The binder covered a patch of the peptidoglycan-binding LysM protein from Cellvibrionaceae where strands bearing aromatic, aliphatic and charged side chains met a short polar loop. It was a nanobody of 121 residues, and all three of its binding loops, CDR1 to CDR3, reached this surface.

Target sequence, possibly a single domain: MLEFSIKPRLCVLSAGEEVCRDTLEVRWSADRARSLCLYRADDDQPLRCWEQATKGSFNFELSARATTRFQLREQGAGEPLGQQDFRVVHEERKYRHPRRNPWSFF

Starting nanobody: QVQLQESGGGLVQPGGSLRLSCAASGRIDRTYSMSWFRQAPGKEREFVATASRSNAIKFYADSVQGRFTVSRDNAKNTVYLQMNSLKPEDTAVYYCAIVKVPESEGSVEYWGQGTQVTVSS

Co-folded model of the target and the binder:
């Protein structure tokens, strides 16, 4: 079977931050040799390909403003072999505090 | 046709810096990455660095990681390579390329003419 991971996979933006900048490490391994490429899900240009390999790794710099989905795709396959998200989450502002007051009217 | 023209090469002392530019003219498929390759005397051409179409993804050969920075200006169809902490081993002809697969020399659609970088005391 195929194992596929990215690290890191989460960035939490603080108030005043708009872009996550990080170096991502992609790793994959399979139980047999495969020819496959790494893609950003909405981009038809591959980032990196491996030919007849059972494992691979790849490091790259990412500047992301929103969650970015990555896929491993085998040539000729209709669906990706693996998928992983680099998640971007905005820290909740303190000014928009949910009410937890038991005295609230309905 | 697409033409790529590199500039900014020259002679520099070890530890010095240079900034290469590569301007593209003609009609370019904006879905492709722009990459830098280099060829030292007597060696095969090797990948150096790439910037994706959106400039959001960049990566480097291990030998230049932390010393070289790639960037691109899509409005000018130009890619730059800032080379810091240069070493004699960086002496080579540097080529700009438009590629389908960033590290793959076999996926190159267009090559530049090359610019010489010499790092010597």
């Amino acid at each position: 079977m195929l194992e596929f991971s990215i690290k890191p996979r989460l960035c939490v933006l603080s108030a005043g931050e708009e872009v996550c900048r990080d170096t991502l490490e992609v790793r994959w391994s399979a139980d047999r040799a495969r020819s496959l490429c790494l893609y950003r899900a909405d981009d038809d240009q591959p980032l990196r390909c491996w030919e007849q390999a059972t494992k691979g790794s790849f490091n790259f710099e990412l500047s992301a403003r929103a969650t970015t989905r990555f896929q491993l795709r085998e040539q000729g396959a209709g669906e990706p072999l693996g998928q992983q998200d680099f998640r971007v989450v905005h820290e909740e502002r303190k000014y928009r505090h949910p009410r937890r007051n038991p005295w609230s009217f309905f | 046709q697409v033409q790529l023209q590199e500039s900014g090469g020259g002679l520099v002392q070890p530890g010095g810096s240079l900034r290469l530019s590569c301007a593209a003219s003609g009609r370019i498929d904006r879905t492709y990455s722009m990459s830098w390759f280099r060829q030292a005397p007597g060696k095969e051409r090797e990948f150096v660095a790439t910037a994706s179409r959106s400039n959001a993804i960049k990566f480097y050969a291990d030998s230049v990681q932390g010393r070289f920075t790639v960037s691109r200006d899509n409005a000018k169809n130009t890619v730059y390579l800032q080379m810091n902490s240069l070493k004699p081993e960086d002496t080579a002809v540097y080529y700009c390329a438009i590629v389908k697969v960033p590290e793959s020399e076999g996926s190159v659609e267009y090559w530049g003419q090359g610019t010489q970088v010499t790092v010597s005391s």

All structures and binding effects here were computed and would need confirming by experiment. Numbering runs sequentially along each chain, not by an antibody scheme. Target residues are labelled as such, and all others are the nanobody's.

## Mutant 1: positions 103 and 105

Two CDR3 swaps came together, Glu103 to Gln and Glu105 to Leu. Glu103 had formed a salt bridge with target Arg48, while Glu105 had no lasting contact. Predicted affinity increased, making this the running best. Gln103 only grazed target Arg48 and Phe58, and Leu105 stayed clear. Shedding negative charge may have suited this partly acidic target, but the contacts did not explain the gain, and neither swap could be credited alone.

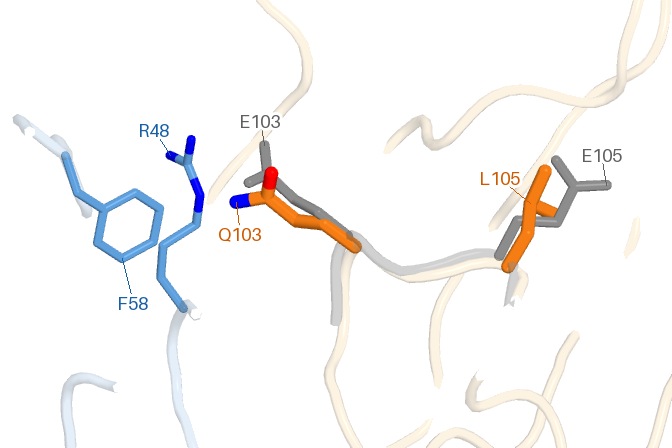
Glu103 to Gln and Glu105 to Leu with target Arg48 and Phe58, showing old side chains in gray, new ones in orange and target residues in blue. Here and below, any dashes link polar atoms that lie close in one sampled model; the text counts only contacts that most of the models share.

## Mutant 2: position 33

In CDR1, Ser33 to Thr changed a residue that hydrogen-bonded to target Gln45. The swap was predicted to be beneficial and joined the running best. Thr33 rested against target Gln45 instead, while Ser54 gained a hydrogen bond to target Arg40 and Gln103 settled against target Arg48. Threonine's extra methyl group probably improved the fit with little added bulk.

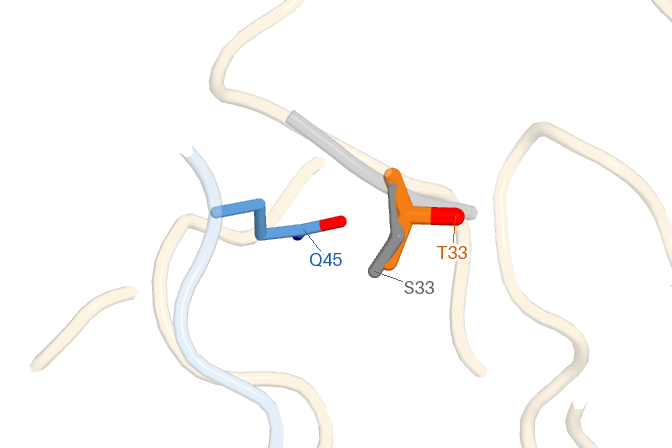
Ser33 to Thr beside target Gln45.

## Mutant 3: position 106

Gly106 to Ser altered a CDR3 residue with no persistent target contact. The predicted effect was neutral, so the running best stood. Serine also stayed off the target, suggesting room for a small side chain here but nothing for it to grip.

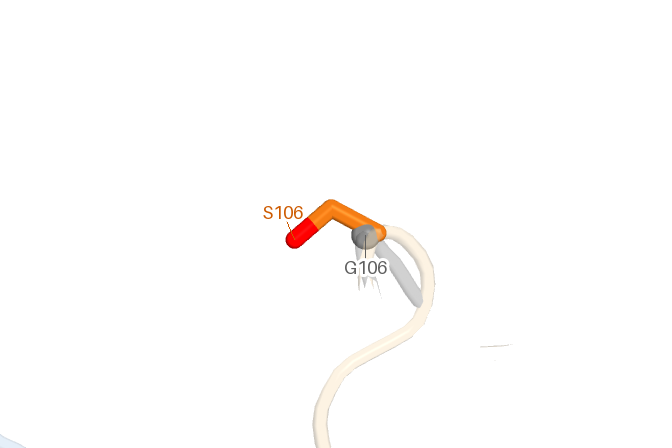
Gly106 to Ser, with no target residue near enough to draw.

## Mutant 4: positions 30 and 101

Arg30 to Leu in CDR1 was paired with Val101 to Leu in CDR3. In the running best, Arg30 formed a salt bridge with target Asp44, and Val101 lay against target Cys49. Predicted affinity decreased sharply. Leu30 lost contact, Leu101 reached target Pro46 as well as Cys49, and the Lys100 backbone lost its hydrogen bond to target Gln45. Leucine may have displaced CDR3, though either swap could have been responsible.

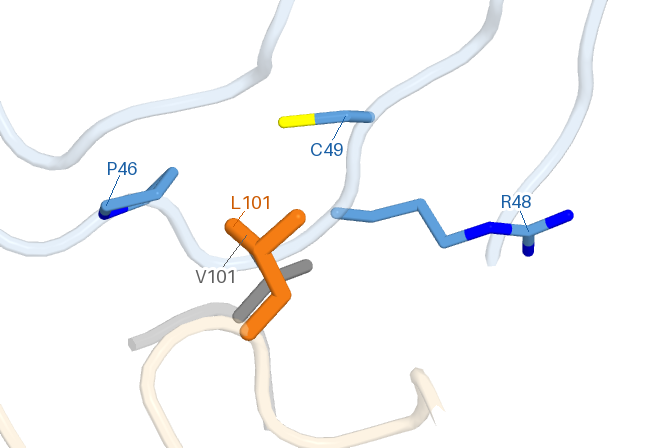
Val101 to Leu with target Pro46, Arg48 and Cys49.

## Mutant 5: position 54

Ser54 to Asn replaced the CDR2 residue hydrogen-bonded to target Arg40. This was predicted to be neutral and was not kept. Asn54 merely brushed the arginine, so the bond appeared dispensable, perhaps because water can readily satisfy exposed polar groups.

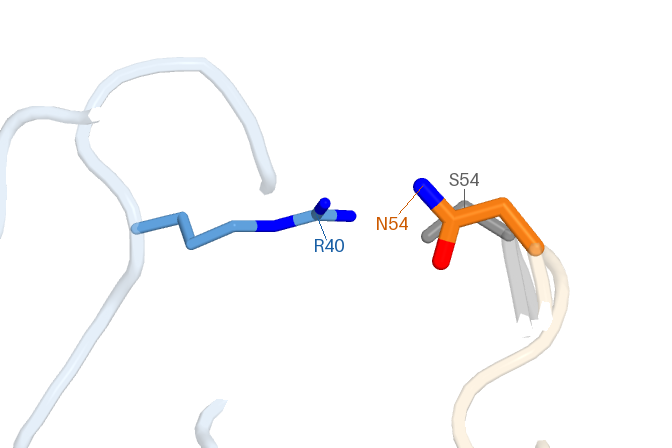
Ser54 to Asn near target Arg40.

## Mutant 6: position 53

Arg53, in CDR2 and lightly touching target Gln45, was changed to His. Predicted affinity decreased. His53 made no lasting contact, Ser54 lost its bond to target Arg40, and Val101 gained contact with target Pro46. These shifts explained little, but losing a positive charge near the target's acidic loop may have mattered.

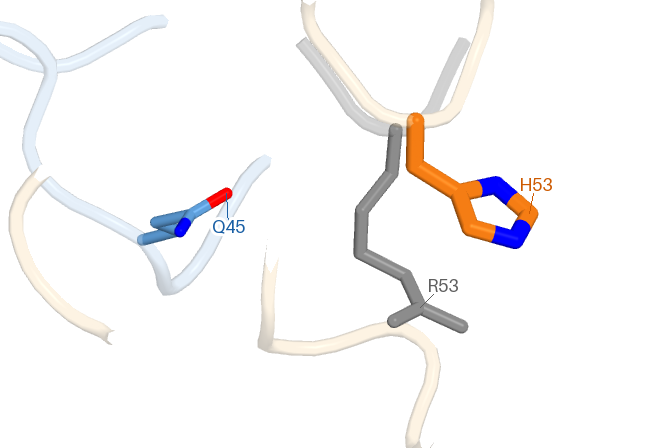
Arg53 to His near target Gln45.

## Mutant 7: position 30

Arg30 to Lys shortened the side chain that paired with target Asp44. Predicted affinity was essentially unchanged, and the running best remained. Lys30 held no regular contact, so this particular salt bridge seemed unnecessary, at least with the positive charge retained.

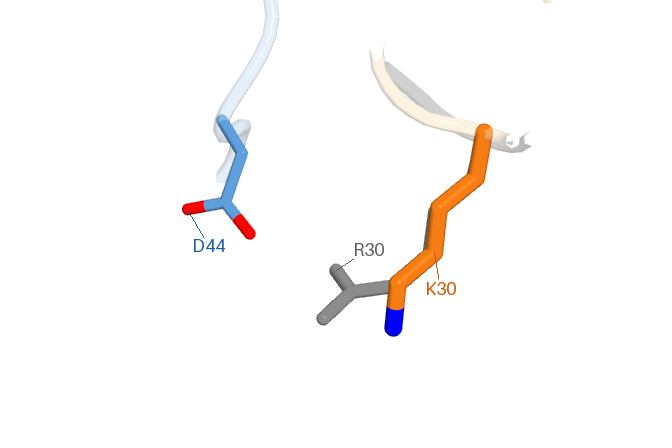
Arg30 to Lys near target Asp44.

## Mutant 8: positions 54 and 56

Ser54 to Tyr and Ala56 to Ile enlarged two CDR2 residues. Ser54 had bonded to target Arg40, and Ala56 had paired backbone to backbone with target Ser63. Together they were predicted to be deleterious. Ile56 kept the pairing, but Tyr54 found no partner. Thr33 traded packing for a hydrogen bond with target Gln45, and Arg53 gained a salt bridge to target Asp43. Bulk at either swapped position may have shifted the binder.

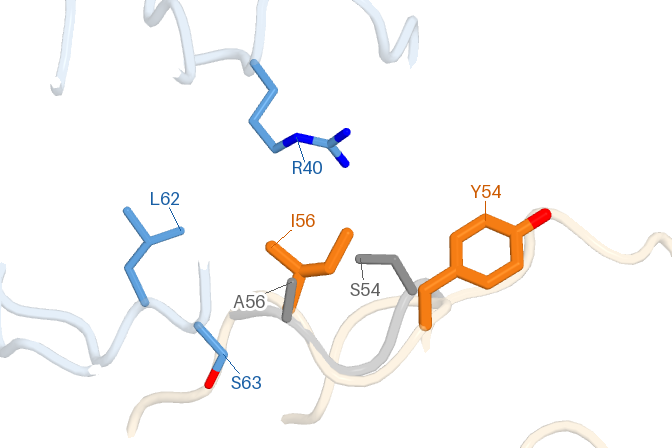
Ser54 to Tyr and Ala56 to Ile with target Arg40, Leu62 and Ser63.

## Mutant 9: positions 32 and 101

This mutant combined Tyr32 to Ile in CDR1 with Val101 to Ile. Tyr32 had skimmed target Gln45, and Val101 had contacted target Cys49. The pair was predicted to be neutral and was set aside. Ile32 lost contact, while Ile101 touched target Pro46 and Cys49. Thr33 hydrogen-bonded to target Gln45, and Arg53 paired with target Asp43. Isoleucine's valine-like branching may have suited position 101, although opposing effects could have cancelled.

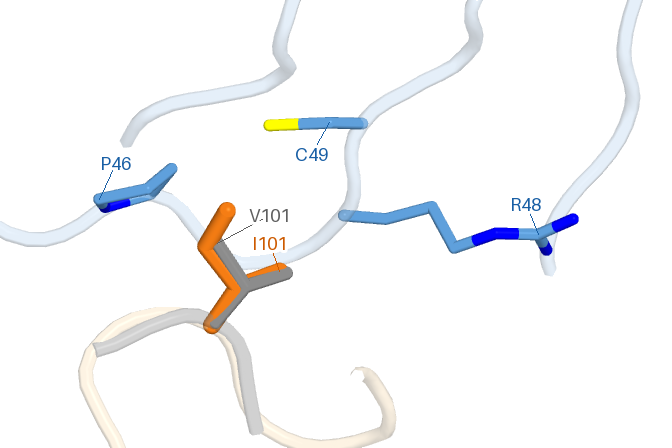
Val101 to Ile with target Pro46, Arg48 and Cys49.

## Mutant 10: position 103

Gln103 to Phe put an aromatic ring where glutamine had rested on target Arg48. A large decrease in predicted affinity followed. Phe103 lay against target Arg48 and Phe58, and Tyr60 picked up target Glu61. The added contacts did not account for the loss; the site may prefer a flexible, polar side chain.

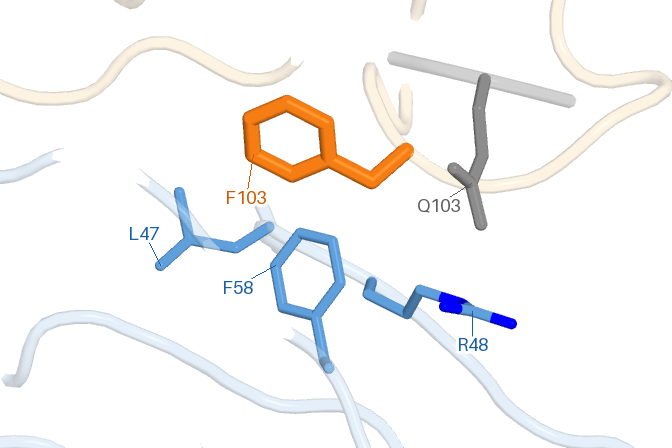
Gln103 to Phe with target Leu47, Arg48 and Phe58.

## Mutant 11: position 100

Lys100 to Arg changed a CDR3 residue whose backbone hydrogen-bonded to target Gln45. The prediction was neutral, leaving the running best in place. Arg100 kept that bond, as might be expected when a main-chain contact is involved and the charge is preserved.

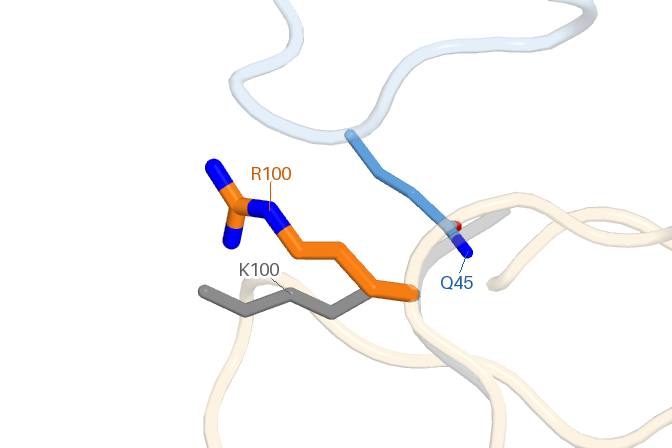
Lys100 to Arg beside target Gln45.

## Mutant 12: position 103

Gln103, lying against target Arg48, was swapped for Pro. This was predicted to be strongly deleterious. Pro103 scarcely reached the arginine, and Pro102 came away from target Leu47. Proline restricts the backbone, and two in succession probably bent CDR3 out of its binding shape.

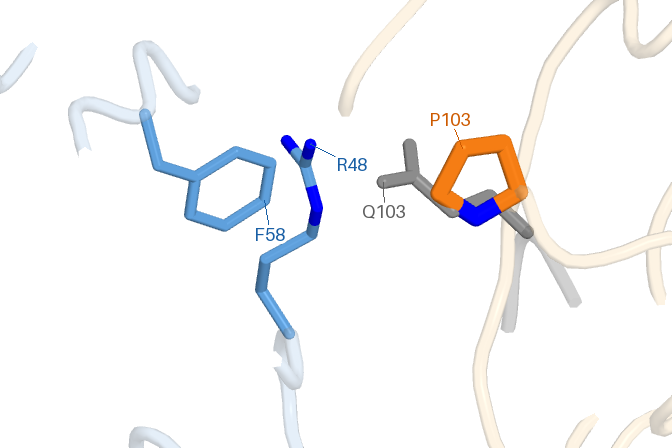
Gln103 to Pro with target Arg48 and Phe58.

## Mutant 13: position 33

Thr33 to Asn placed an amide where threonine had nestled against target Gln45. Predicted affinity decreased. Asn33 hydrogen-bonded to that glutamine, but the bonds from Ser54 to target Arg40 and from the Lys100 backbone to target Gln45 disappeared. The longer side chain probably disturbed its surroundings more than its own bond repaid.

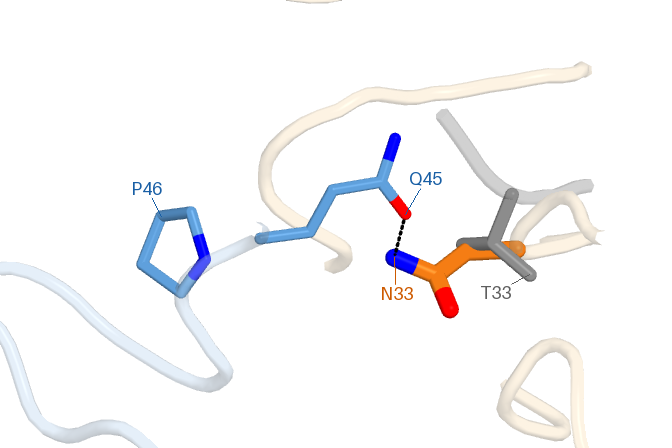
Thr33 to Asn with target Gln45 and Pro46.

## Mutant 14: position 58

Lys58 to Tyr altered a CDR2 residue paired backbone to backbone with target Glu61. The swap was predicted to be deleterious. Tyr58 kept the pairing and added side-chain contact with the glutamate. Lysine's positive charge may have complemented that acidic neighbour better, even without a persistent salt bridge.

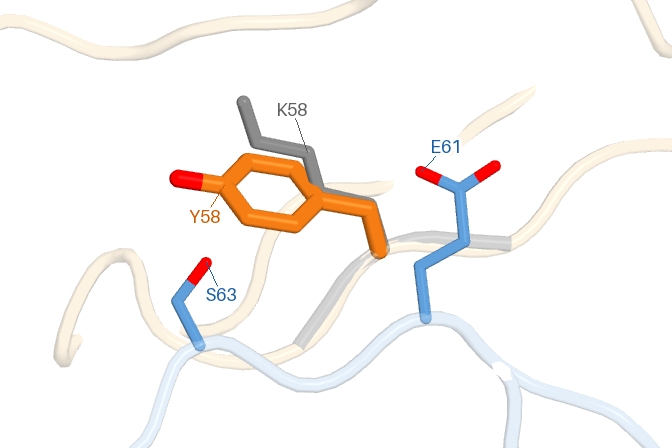
Lys58 to Tyr with target Glu61 and Ser63.

## Mutant 15: positions 31 and 57

Thr31 to Asp in CDR1 accompanied Ile57 to Val in CDR2. Thr31 had lightly touched target Asp44 and Gln45, whereas Ile57 sat among target Arg40, Leu47, Phe60, Leu62 and Phe70. Predicted affinity decreased greatly, and the binder could not be placed reliably. Aspartate may have repelled the acidic loop, or valine may have underfilled the hydrophobic site; the causes could not be separated.

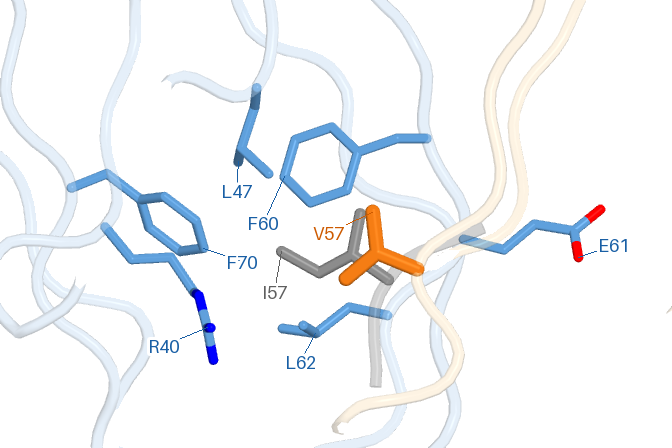
Ile57 to Val with target Arg40, Leu47, Phe60, Leu62 and Phe70.

## Mutant 16: position 102

In CDR3, Pro102 to Leu replaced the ring lying against target Leu47. The predicted effect was strongly deleterious. Leu102 kept that contact, but Phe59 left target Phe60 and Gln103 left target Arg48. Thr31 newly met target Asp44, and Tyr60 and Gln65 met target Glu61. Such widespread shifts suggested that proline had helped hold the loop in shape.

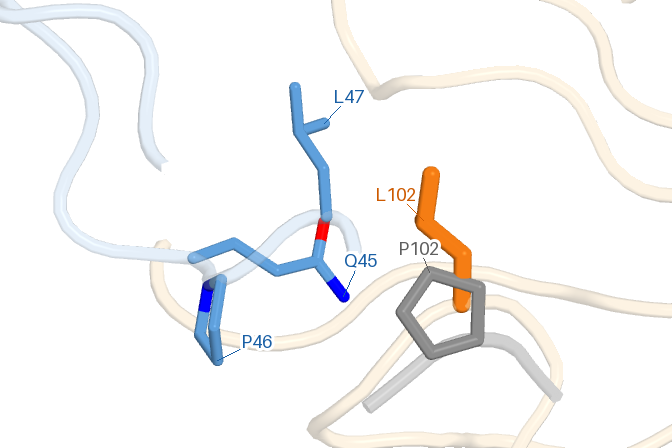
Pro102 to Leu with target Gln45, Pro46 and Leu47.

## Mutant 17: position 33

Thr33 to Tyr introduced a large ring at the contact with target Gln45. Predicted affinity decreased steeply. Tyr33 lay against target Leu47 instead, Val101 slid from target Cys49 to Pro46, and both Ser54 and Lys100 lost their hydrogen bonds to the target. The ring was probably too big for this space.

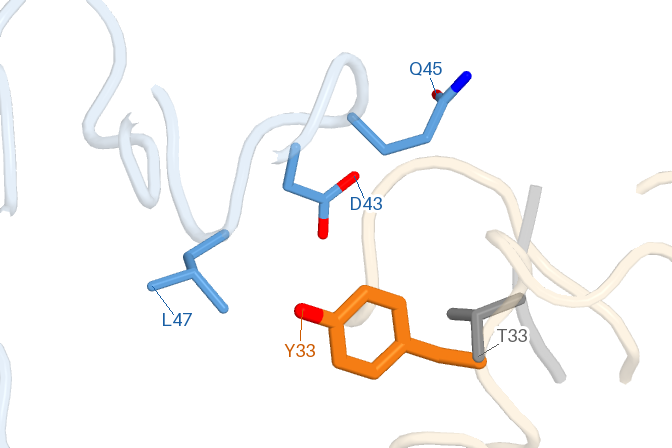
Thr33 to Tyr with target Asp43, Gln45 and Leu47.

## Mutant 18: positions 33 and 59

Thr33 to Ile came with Phe59 to Leu in CDR2. Thr33 had contacted target Gln45, and Phe59 target Phe58 and Phe60. The combination was predicted to be highly deleterious. Both new residues kept those partners, and Tyr60 and Gln65 reached target Glu61, but Ser54 and Lys100 lost their hydrogen bonds and Gln103 left target Arg48. Crowding at 33, lost aromatic packing at 59, or both could have been responsible.

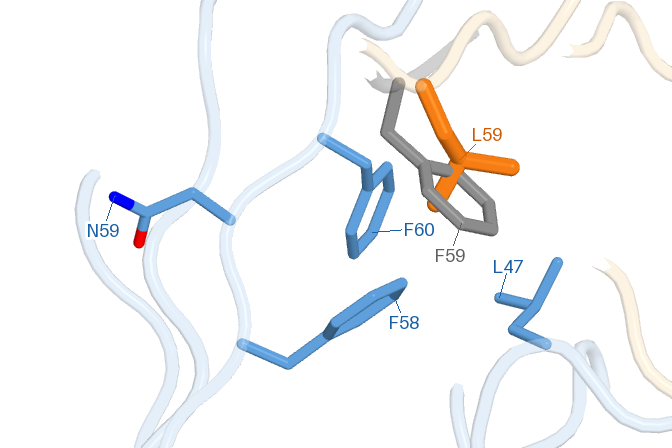
Phe59 to Leu with target Leu47, Phe58 and Phe60.

## Mutant 19: positions 33 and 101

Thr33 to Tyr was combined with Val101 to Lys, changing the residues against target Gln45 and Cys49, respectively. Predicted affinity decreased drastically, and no dependable bound arrangement emerged. Tyrosine alone had already caused a large predicted loss, so the cost of a charge at the nonpolar contact of position 101 remained unknown.

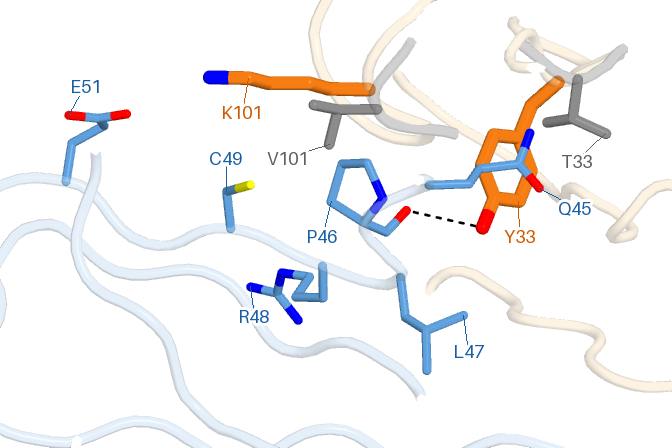
Thr33 to Tyr and Val101 to Lys with target Gln45, Leu47 and Cys49.

## The resulting design

Mutant 2 was the overall best, carrying Ser33 to Thr, Glu103 to Gln and Glu105 to Leu. Its predicted affinity was far above that of the start, with moderate confidence in the modelled interface.

Final nanobody: QVQLQESGGGLVQPGGSLRLSCAASGRIDRTYTMSWFRQAPGKEREFVATASRSNAIKFYADSVQGRFTVSRDNAKNTVYLQMNSLKPEDTAVYYCAIVKVPQSLGSVEYWGQGTQVTVSS

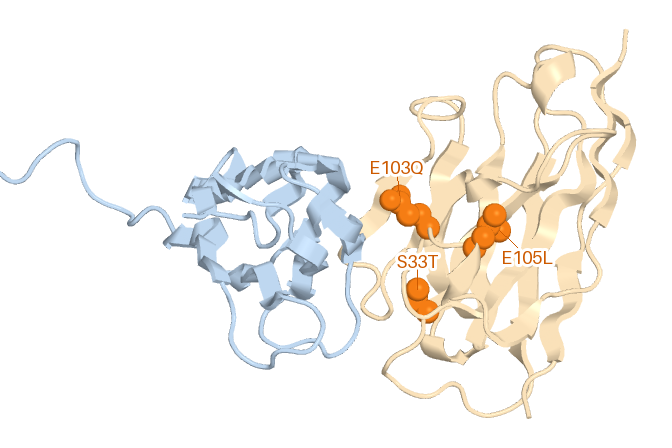
The final complex, with the target pale blue, the binder pale orange and side chains that differ from the start as orange spheres.

## What this target wants

The modelled interface rested on CDR2 pairing its backbone with target Glu61 and Ser63, Ile57 filling a largely hydrophobic site, and Phe59 meeting target Phe58 and Phe60. In CDR3, the Val99 and Lys100 backbones held target Gln45, while Val101 covered target Cys49. The predictions favored keeping this arrangement, although positions 57, 59 and 101 were changed only in combinations.

They also favored compact threonine at 33, rigid proline at 102, glutamine over phenylalanine or proline at 103, and positive charges at 53 and 58. Conservative swaps were tolerated at 30, 54, 100 and 106. The changes to avoid were those that added bulk at 33, reshaped CDR3, or bought a new contact at the expense of the surrounding fit.